Engineer: The target is a DinB-like domain-containing protein from an unclassified Geomicrobium.

Target sequence: MQHDAFINDEVTQLCRLNDTTLTAPIAPEKWSIKEIIGHMYYWDGYLCEHVLPYIEESVSLPEFPSHDEFNQKAMEKIQRRSPKEVLQQFLRQRRKLITAFSKHPDSLVFTIREGLEDVPYTIQQLRHDFLEHDEHHLLQIRQFLSDRSVDSPNS

Starting nanobody, numbered sequentially along the chain: QVQLAETGGGLVQPGGARTLSCAASESIERIIPLGWYRQAPGKPRELVAEIYRDGKTNYGDSLKGRFTISRDNAANTVNLQMNNLAPEDTALYYCNAVKKILDFERDYWGQGTQVTVSS

Predicted complex (target, then binder):
Amino acid sequence: MQHDAFINDEVTQLCRLNDTTLTAPIAPEKWSIKEIIGHMYYWDGYLCEHVLPYIEESVSLPEFPSHDEFNQKAMEKIQRRSPKEVLQQFLRQRRKLITAFSKHPDSLVFTIREGLEDVPYTIQQLRHDFLEHDEHHLLQIRQFLSDRSVDSPNS
Amino acid sequence: QVQLAETGGGLVQPGGARTLSCAASESIERIIPLGWYRQAPGKPRELVAEIYRDGKTNYGDSLKGRFTISRDNAANTVNLQMNNLAPEDTALYYCNAVKKILDFERDYWGQGTQVTVSS
Repeated sequence: MQHDAFINDEVTQLCRLNDTTLTAPIAPEKWSIKEIIGHMYYWDGYLCEHVLPYIEESVSLPEFPSHDEFNQKAMEKIQRRSPKEVLQQFLRQRRKLITAFSKHPDSLVFTIREGLEDVPYTIQQLRHDFLEHDEHHLLQIRQFLSDRSVDSPNS
Repeated sequence: QVQLAETGGGLVQPGGARTLSCAASESIERIIPLGWYRQAPGKPRELVAEIYRDGKTNYGDSLKGRFTISRDNAANTVNLQMNNLAPEDTALYYCNAVKKILDFERDYWGQGTQVTVSS
């Protein structure tokens, strides 16, 4: 809950950066801010479309897609979009995700397939896993921005 | 948010045996691999044993045969059976769990439990 507000606020601030900063790789051979936020946007979409609508206490959900293949497709889909378009799409999608999670009690138990096993989750655990993923990427973004020490000349 | 709590440390005689246990705050079915590390004074932390979801195990050099890792999904614990203990096994033993979340991993560590093998 507190983490959700923090993430949206931080991405809103990122929208103020120039396109050059938003599209620069954060390190050699790594994603840019645009690409990081873009893959988060598509994973939020996956949860909204394929996971949260189908959660029942006794239902085993299909395994998550291969993250490498899913992420590569996400990169292809955003390739020609402006970075600010991608960030705005993320903000809208994240609001939908927050609403989708709120339709279920935190303690609701379900399972997700992992190989040949059904692995137990609660709604709270699934939400916290994705928040940990978000925090990981926001830390990378903060480190990149701190290293550049770039102040906008237009401000 | 994963919390790990070790028990079973203490003083043991050479040649003795001891079982360490690690309780996790989340289902150990969601955490891969689970393991034990140890650190003697003035030495780097080293792998003792780890166990994967499929039951595959990996042991530090020269520890296989004396040390056995196992997991108990019902008790939500990972255990280390140590046999034929020697003074060189004296160390702080840490439980470790790895949680993979999409394209990133995070390690979680317990506070450690001291095993002391006396002469």

Analyst: Every structure and every change in binding discussed here is computed, not measured.

Engineer: The first mutant combines L102V and Y108M in the binder's CDR3. Leu102 rests against the target's Trp43, Phe130 and His133, and Tyr108 hydrogen-bonds to its Glu132. What happens?

Analyst: The pair is predicted to be deleterious, so the starting sequence remains the working design. No reliable binding pose emerges. Valine has less reach than leucine and methionine lacks tyrosine's hydroxyl, so either could be responsible.

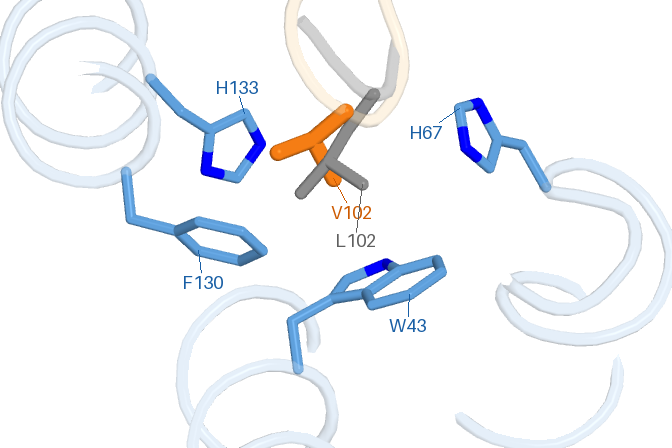
L102V beside target Trp43, Phe130 and His133, with the old side chain gray, the new one orange and target residues blue. These views use one predicted model apiece and draw its polar contacts as dashes; the text counts only contacts that most of the models share.

Engineer: Next come E29L in CDR1 and F104V in CDR3. Glu29 lies against the target's Pro120, and Phe104 against its His133 and His136.

Analyst: This mutant outperforms in silico and becomes the working design. Leu29 meets target Glu117 and Val119, while Val104 keeps both histidines and adds His137. Binder Arg53 settles against target Glu114, and binder Arg106 loses its salt bridge to Glu132. Removing a negative charge near an acidic strand may help, but the mutations' shares cannot be separated.

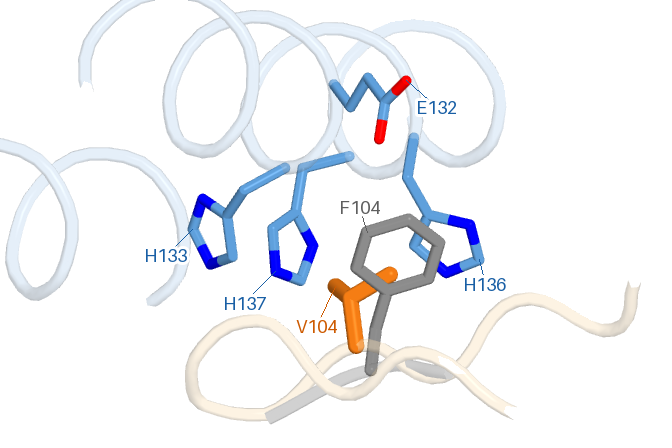
F104V with target Glu132, His133, His136 and His137.

Engineer: What about I101P with L102F? Ile101 touches the target's Asp129 and His133. Leu102 sits among its Trp43, His67, Phe130 and His133, with a backbone hydrogen bond to His67.

Analyst: That is a large predicted loss, with no trustworthy pose, and both are dropped. Proline restricts the backbone and could bend CDR3 out of shape, while phenylalanine may be too bulky among the target's rings.

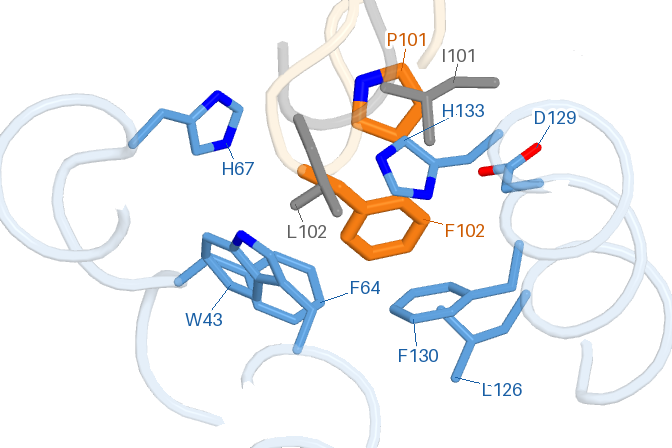
I101P and L102F with target Trp43, Phe64, His67, Asp129, Phe130 and His133.

Engineer: And R30M in CDR1? Arg30 lies along the target's Val119, Tyr121 and Gln125 and forms a salt bridge with its Asp129.

Analyst: It is inferior by the score, so arginine stays. Met30 still touches Tyr121 and Gln125, but the Val119 contact and the salt bridge go, as does the bridge from binder Lys99 to target Glu132. Methionine offers a long, flexible chain without the charge, which suggests the charge matters here.

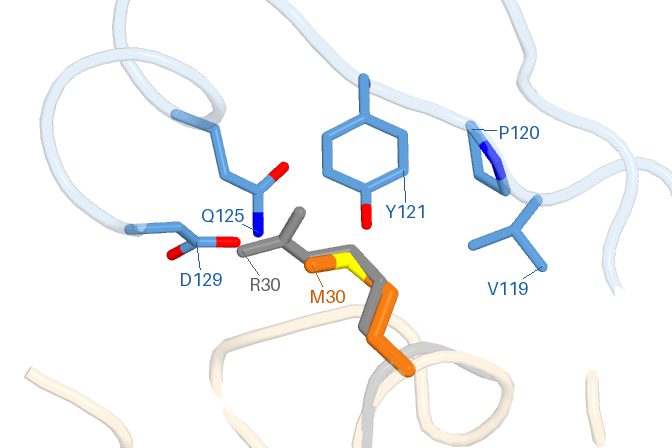
R30M with target Val119, Tyr121, Gln125 and Asp129.

Engineer: V104A trims the binder side chain that touches the target's His133, His136 and His137. How does it fare?

Analyst: It is predicted to be neutral, and the working design keeps valine. Ala104 touches only His136, so the contacts it gives up apparently contribute little.

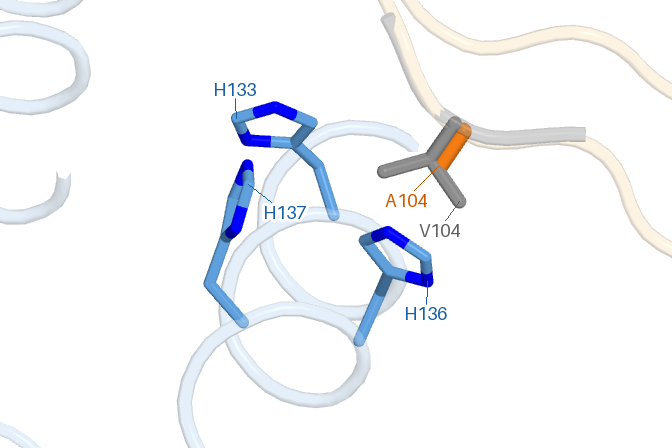
V104A with target His133, His136 and His137.

Engineer: Now S27G, K99S and I101V together. Ser27 in CDR1 touches the target's Pro120, Lys99 in CDR3 forms salt bridges with its Asp129 and Glu132, and Ile101 meets its Asp129 and His133.

Analyst: The combination underperforms in silico and is set aside. Neither Gly27 nor Ser99 holds a lasting contact. Val101 keeps isoleucine's partners and adds Phe130, and binder Arg106 leans on Glu132. Losing lysine's charge beside those acidic residues is a plausible cause, though this mutant doesn't isolate it.

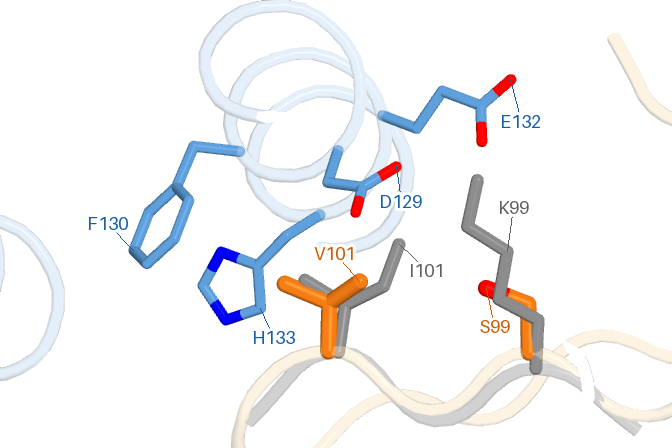
K99S and I101V with target Asp129, Phe130, Glu132 and His133.

Engineer: What does R30N do? It replaces the arginine that spans the target's Val119, Tyr121 and Gln125 and pairs with its Asp129.

Analyst: Asparagine is predicted to be damaging and isn't kept. It makes only a hydrogen bond to Tyr121, and binder Lys99 again loses its bridge to Glu132. A short, neutral amide probably cannot replace arginine's reach and charge.

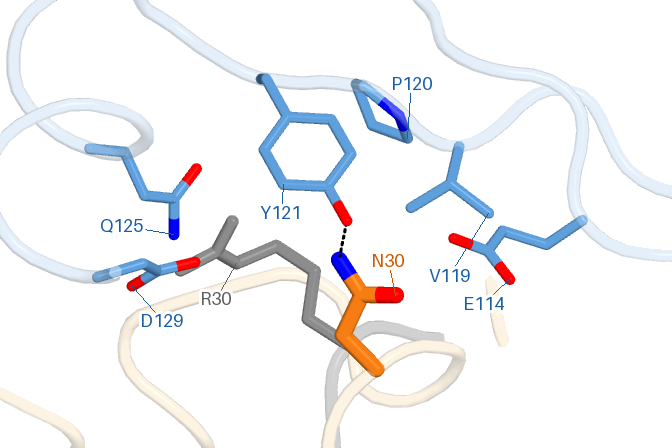
R30N with target Val119, Tyr121, Gln125 and Asp129.

Engineer: Then there is R106F in CDR3, where Arg106 now only grazes the target's Glu132.

Analyst: This is a predicted gain, and it joins the working design. Phe106 lies against Glu132, His133 and His136, although binder Leu102 loses its packing against target His67, and Val104 its contact with His137. The arginine had already lost its salt bridge, so a flat ring covering this helix surface probably makes better use of the position.

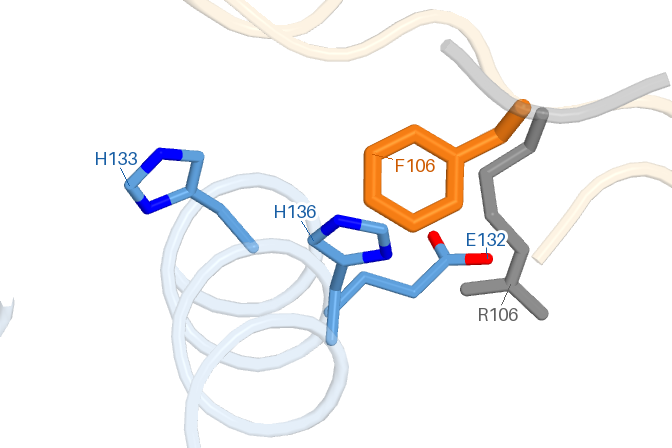
R106F with target Glu132, His133 and His136.

Engineer: How about R53Y with I101H? Arg53 in CDR2 touches the target's Glu114 and Glu117, forming a salt bridge with Glu114. Ile101 rests on its Asp129, Glu132 and His133.

Analyst: The mutant is far inferior by the score, and neither mutation is kept. Tyr53 still touches both glutamates and hydrogen-bonds to the Glu114 backbone. His101 hydrogen-bonds to the Asp129 backbone and touches Asp129, Phe130 and His133. The new bonds may not repay the lost salt bridge, or a polar ring may suit position 101 poorly.

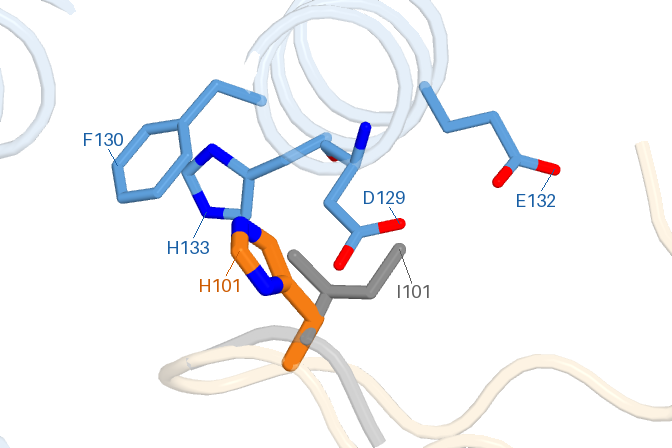
I101H with target Asp129, Phe130, Glu132 and His133.

Engineer: I31F changes a CDR1 residue that has no consistent contact with the target. What is the result?

Analyst: It is predicted to be beneficial and is carried forward. Phe31 makes no consistent contact either, so the interface doesn't explain the result. An effect on the shape of the loop is possible, but that is conjecture.

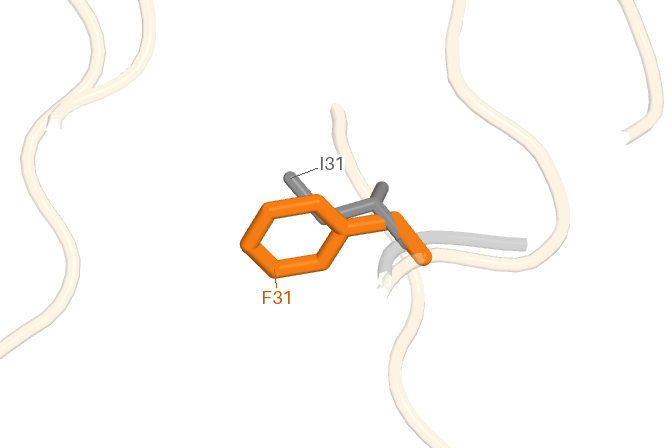
I31F, with no target residue close enough to be drawn.

Engineer: And K100R in CDR3? Lys100 just brushes the target's His67.

Analyst: The swap is predicted to be tolerated, with no real change, so the working design stays as it is. Arg100 also just brushes His67. Both side chains are long and positive, and neither seems to do much at the interface.

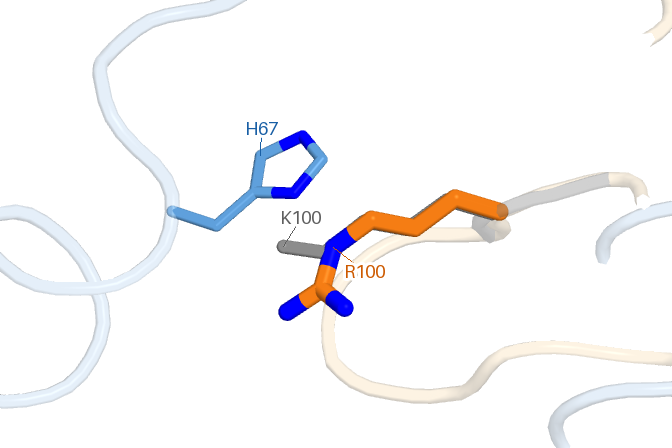
K100R with target His67.

Engineer: Take R30T. In the current working design, Arg30 touches the target's Val119 and Tyr121 and keeps its salt bridge to Asp129.

Analyst: Threonine gives a predicted loss and is discarded. It retains Val119 and Tyr121, but not the salt bridge. Binder Leu29 picks up Val119, and binder Glu26 hydrogen-bonds to Gln125 while coming close to the like-charged Asp129. Methionine, asparagine and threonine all lack the positive charge, which makes the pairing with Asp129 the likeliest common explanation.

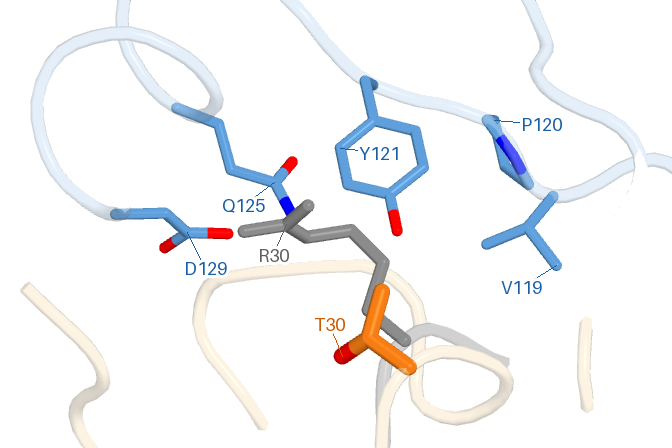
R30T with target Val119, Tyr121 and Asp129.

Engineer: V104I slightly enlarges the binder residue resting on the target's His133 and His136. Does that matter?

Analyst: It comes out about level by the score, and valine stays. Ile104 reaches His137 as well, to no evident benefit. Since alanine was also neutral, this position seems indifferent to size among these aliphatic side chains.

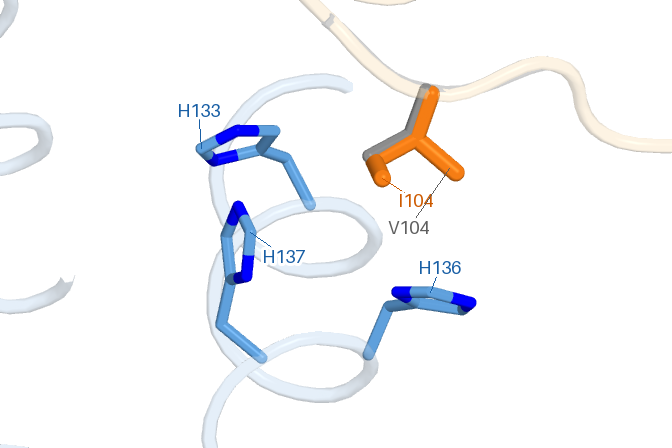
V104I with target His133, His136 and His137.

Engineer: The next mutant has I32V, K100R and D103E. Ile32 in CDR1 has no stable target contact, and Lys100 skims the target's His67. Asp103 in CDR3 hydrogen-bonds to its His39, His133 and His137, and also presses against His39.

Analyst: Together they are predicted to be advantageous, and all three enter the working design. Val32 still has no stable contact, and Arg100 still skims His67. Glu103 keeps the hydrogen bonds but not the packing against His39, and binder Phe106 loses touch with His133. The longer glutamate might present its carboxylate to the histidines more comfortably. K100R alone was neutral, but the credit can't be assigned to any single mutation.

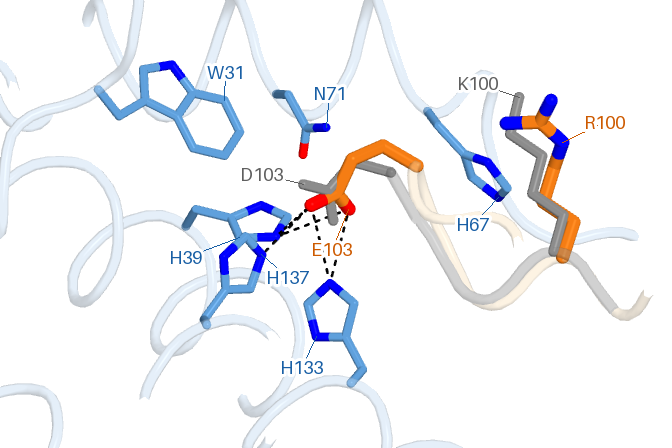
D103E and K100R with target His39, His67, His133 and His137.

Engineer: What about I101R with V104Y? Ile101 lies across the target's Asp129, Glu132 and His133, and Val104 against its His133 and His136.

Analyst: The pair is predicted to be strongly deleterious and is not adopted. Arg101 forms a salt bridge with Asp129 but leaves Glu132 and His133. Tyr104 adds His137, and binder Leu102 loses contact with target Phe64. Either larger side chain could displace the loop. Binder Arg30 and Lys99 already pair with Asp129 in the working design, so another positive charge may simply crowd the site.

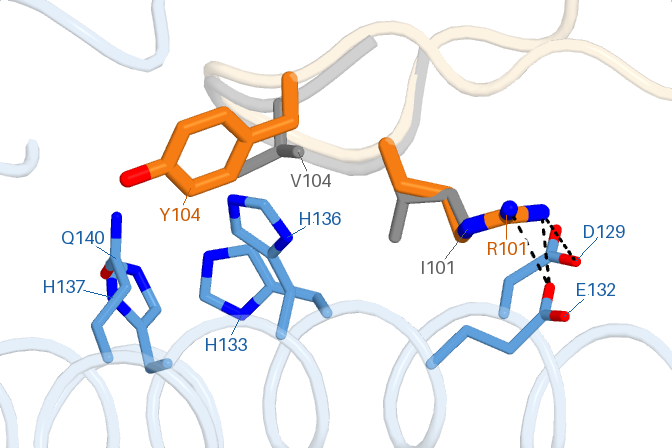
I101R and V104Y with target Asp129, Glu132, His133, His136 and His137.

Engineer: Now E26Q, K99E and L102H. Glu26 in CDR1 touches the target's Gln125, and Lys99 pairs with its Asp129. Leu102 nestles among its Trp43, Phe64, Phe130 and His133, with a backbone hydrogen bond to His67.

Analyst: This mutant underperforms badly in silico and is dropped. It has no dependable pose, so any explanation is tentative. Glu99 would put a negative charge beside Asp129, and His102 would put a polar ring in a largely aromatic pocket.

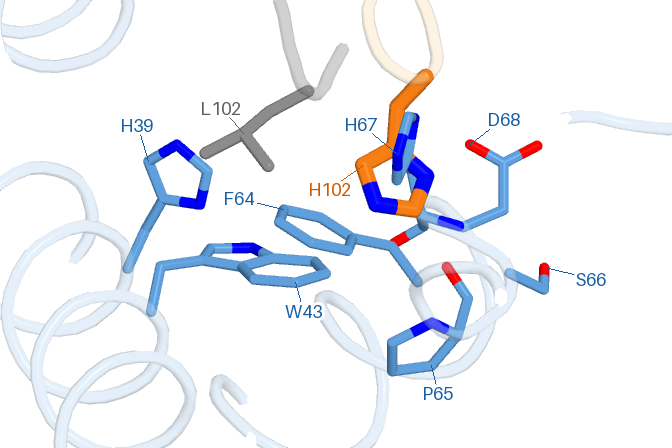
L102H laid onto the earlier design's pose, with target His39, Trp43, Phe64 and His67.

Engineer: And L29F? Binder Leu29 currently rests on the target's Pro120.

Analyst: A large loss is predicted, so leucine stays. Phe29 finds no lasting contact, and binder Glu26 and Ser27 come away from target Gln125 and Pro120. Binder Arg53 switches its salt bridge from Glu114 to Glu117, and Lys99 regains one with Glu132. The ring may be too bulky here, shifting CDR1 away from the target.

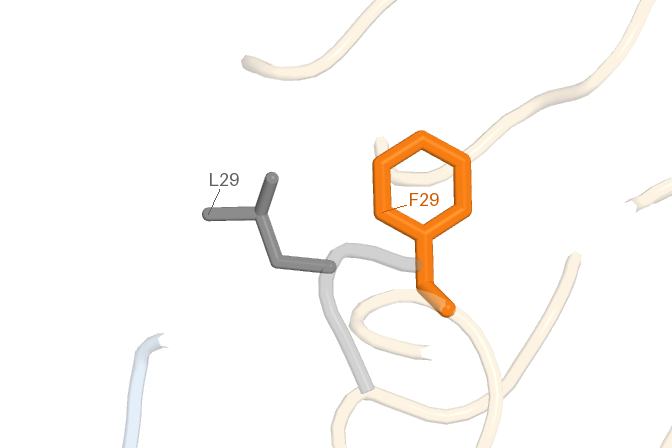
L29F with the old binder laid onto the new pose and no target residue close enough to be drawn.

Engineer: Which design is best overall?

Analyst: The working design carrying E29L, I31F, I32V, K100R, D103E, F104V and R106F. It is far superior to the start by the score, and its interface is predicted with confidence.

Final sequence: QVQLAETGGGLVQPGGARTLSCAASESILRFVPLGWYRQAPGKPRELVAEIYRDGKTNYGDSLKGRFTISRDNAANTVNLQMNNLAPEDTALYYCNAVKRILEVEFDYWGQGTQVTVSS

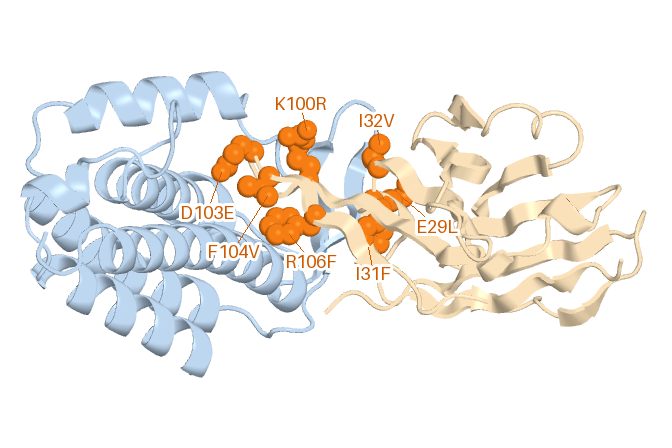
The whole final complex, with the target pale blue, the binder pale orange and the side chains that differ from the start as orange spheres.

Engineer: So what does this target want from a binder?

Analyst: The predictions favor positive charges facing its acidic residues: binder Arg30 and Lys99 at Asp129, and Arg53 at Glu114. The case is clearest for Arg30, which was replaced on its own.

In CDR3, they favor Ile101 on the target helix and Leu102 among Trp43, Phe64, Phe130 and His133. Every mutant altering either fared worse, though always with other mutations present. A carboxylate at 103 engages target His39, His133 and His137, with glutamate in the best design. Phenylalanine at 106 covers Glu132 and His136, and Tyr108 hydrogen-bonds to Glu132. Position 104 accepts alanine, valine or isoleucine, and 100 accepts lysine or arginine. In CDR1, leucine suits 29, and phenylalanine is favored at 31 for reasons the contacts don't reveal.

The predictions argue against neutralizing position 30 or putting phenylalanine at 29. Less directly, they warn against removing or reversing the charge at 99, and against proline, rings or charged side chains in the 101–102 stretch. An added hydrogen bond or salt bridge is no guarantee of better predicted binding, especially when it displaces contacts already in place.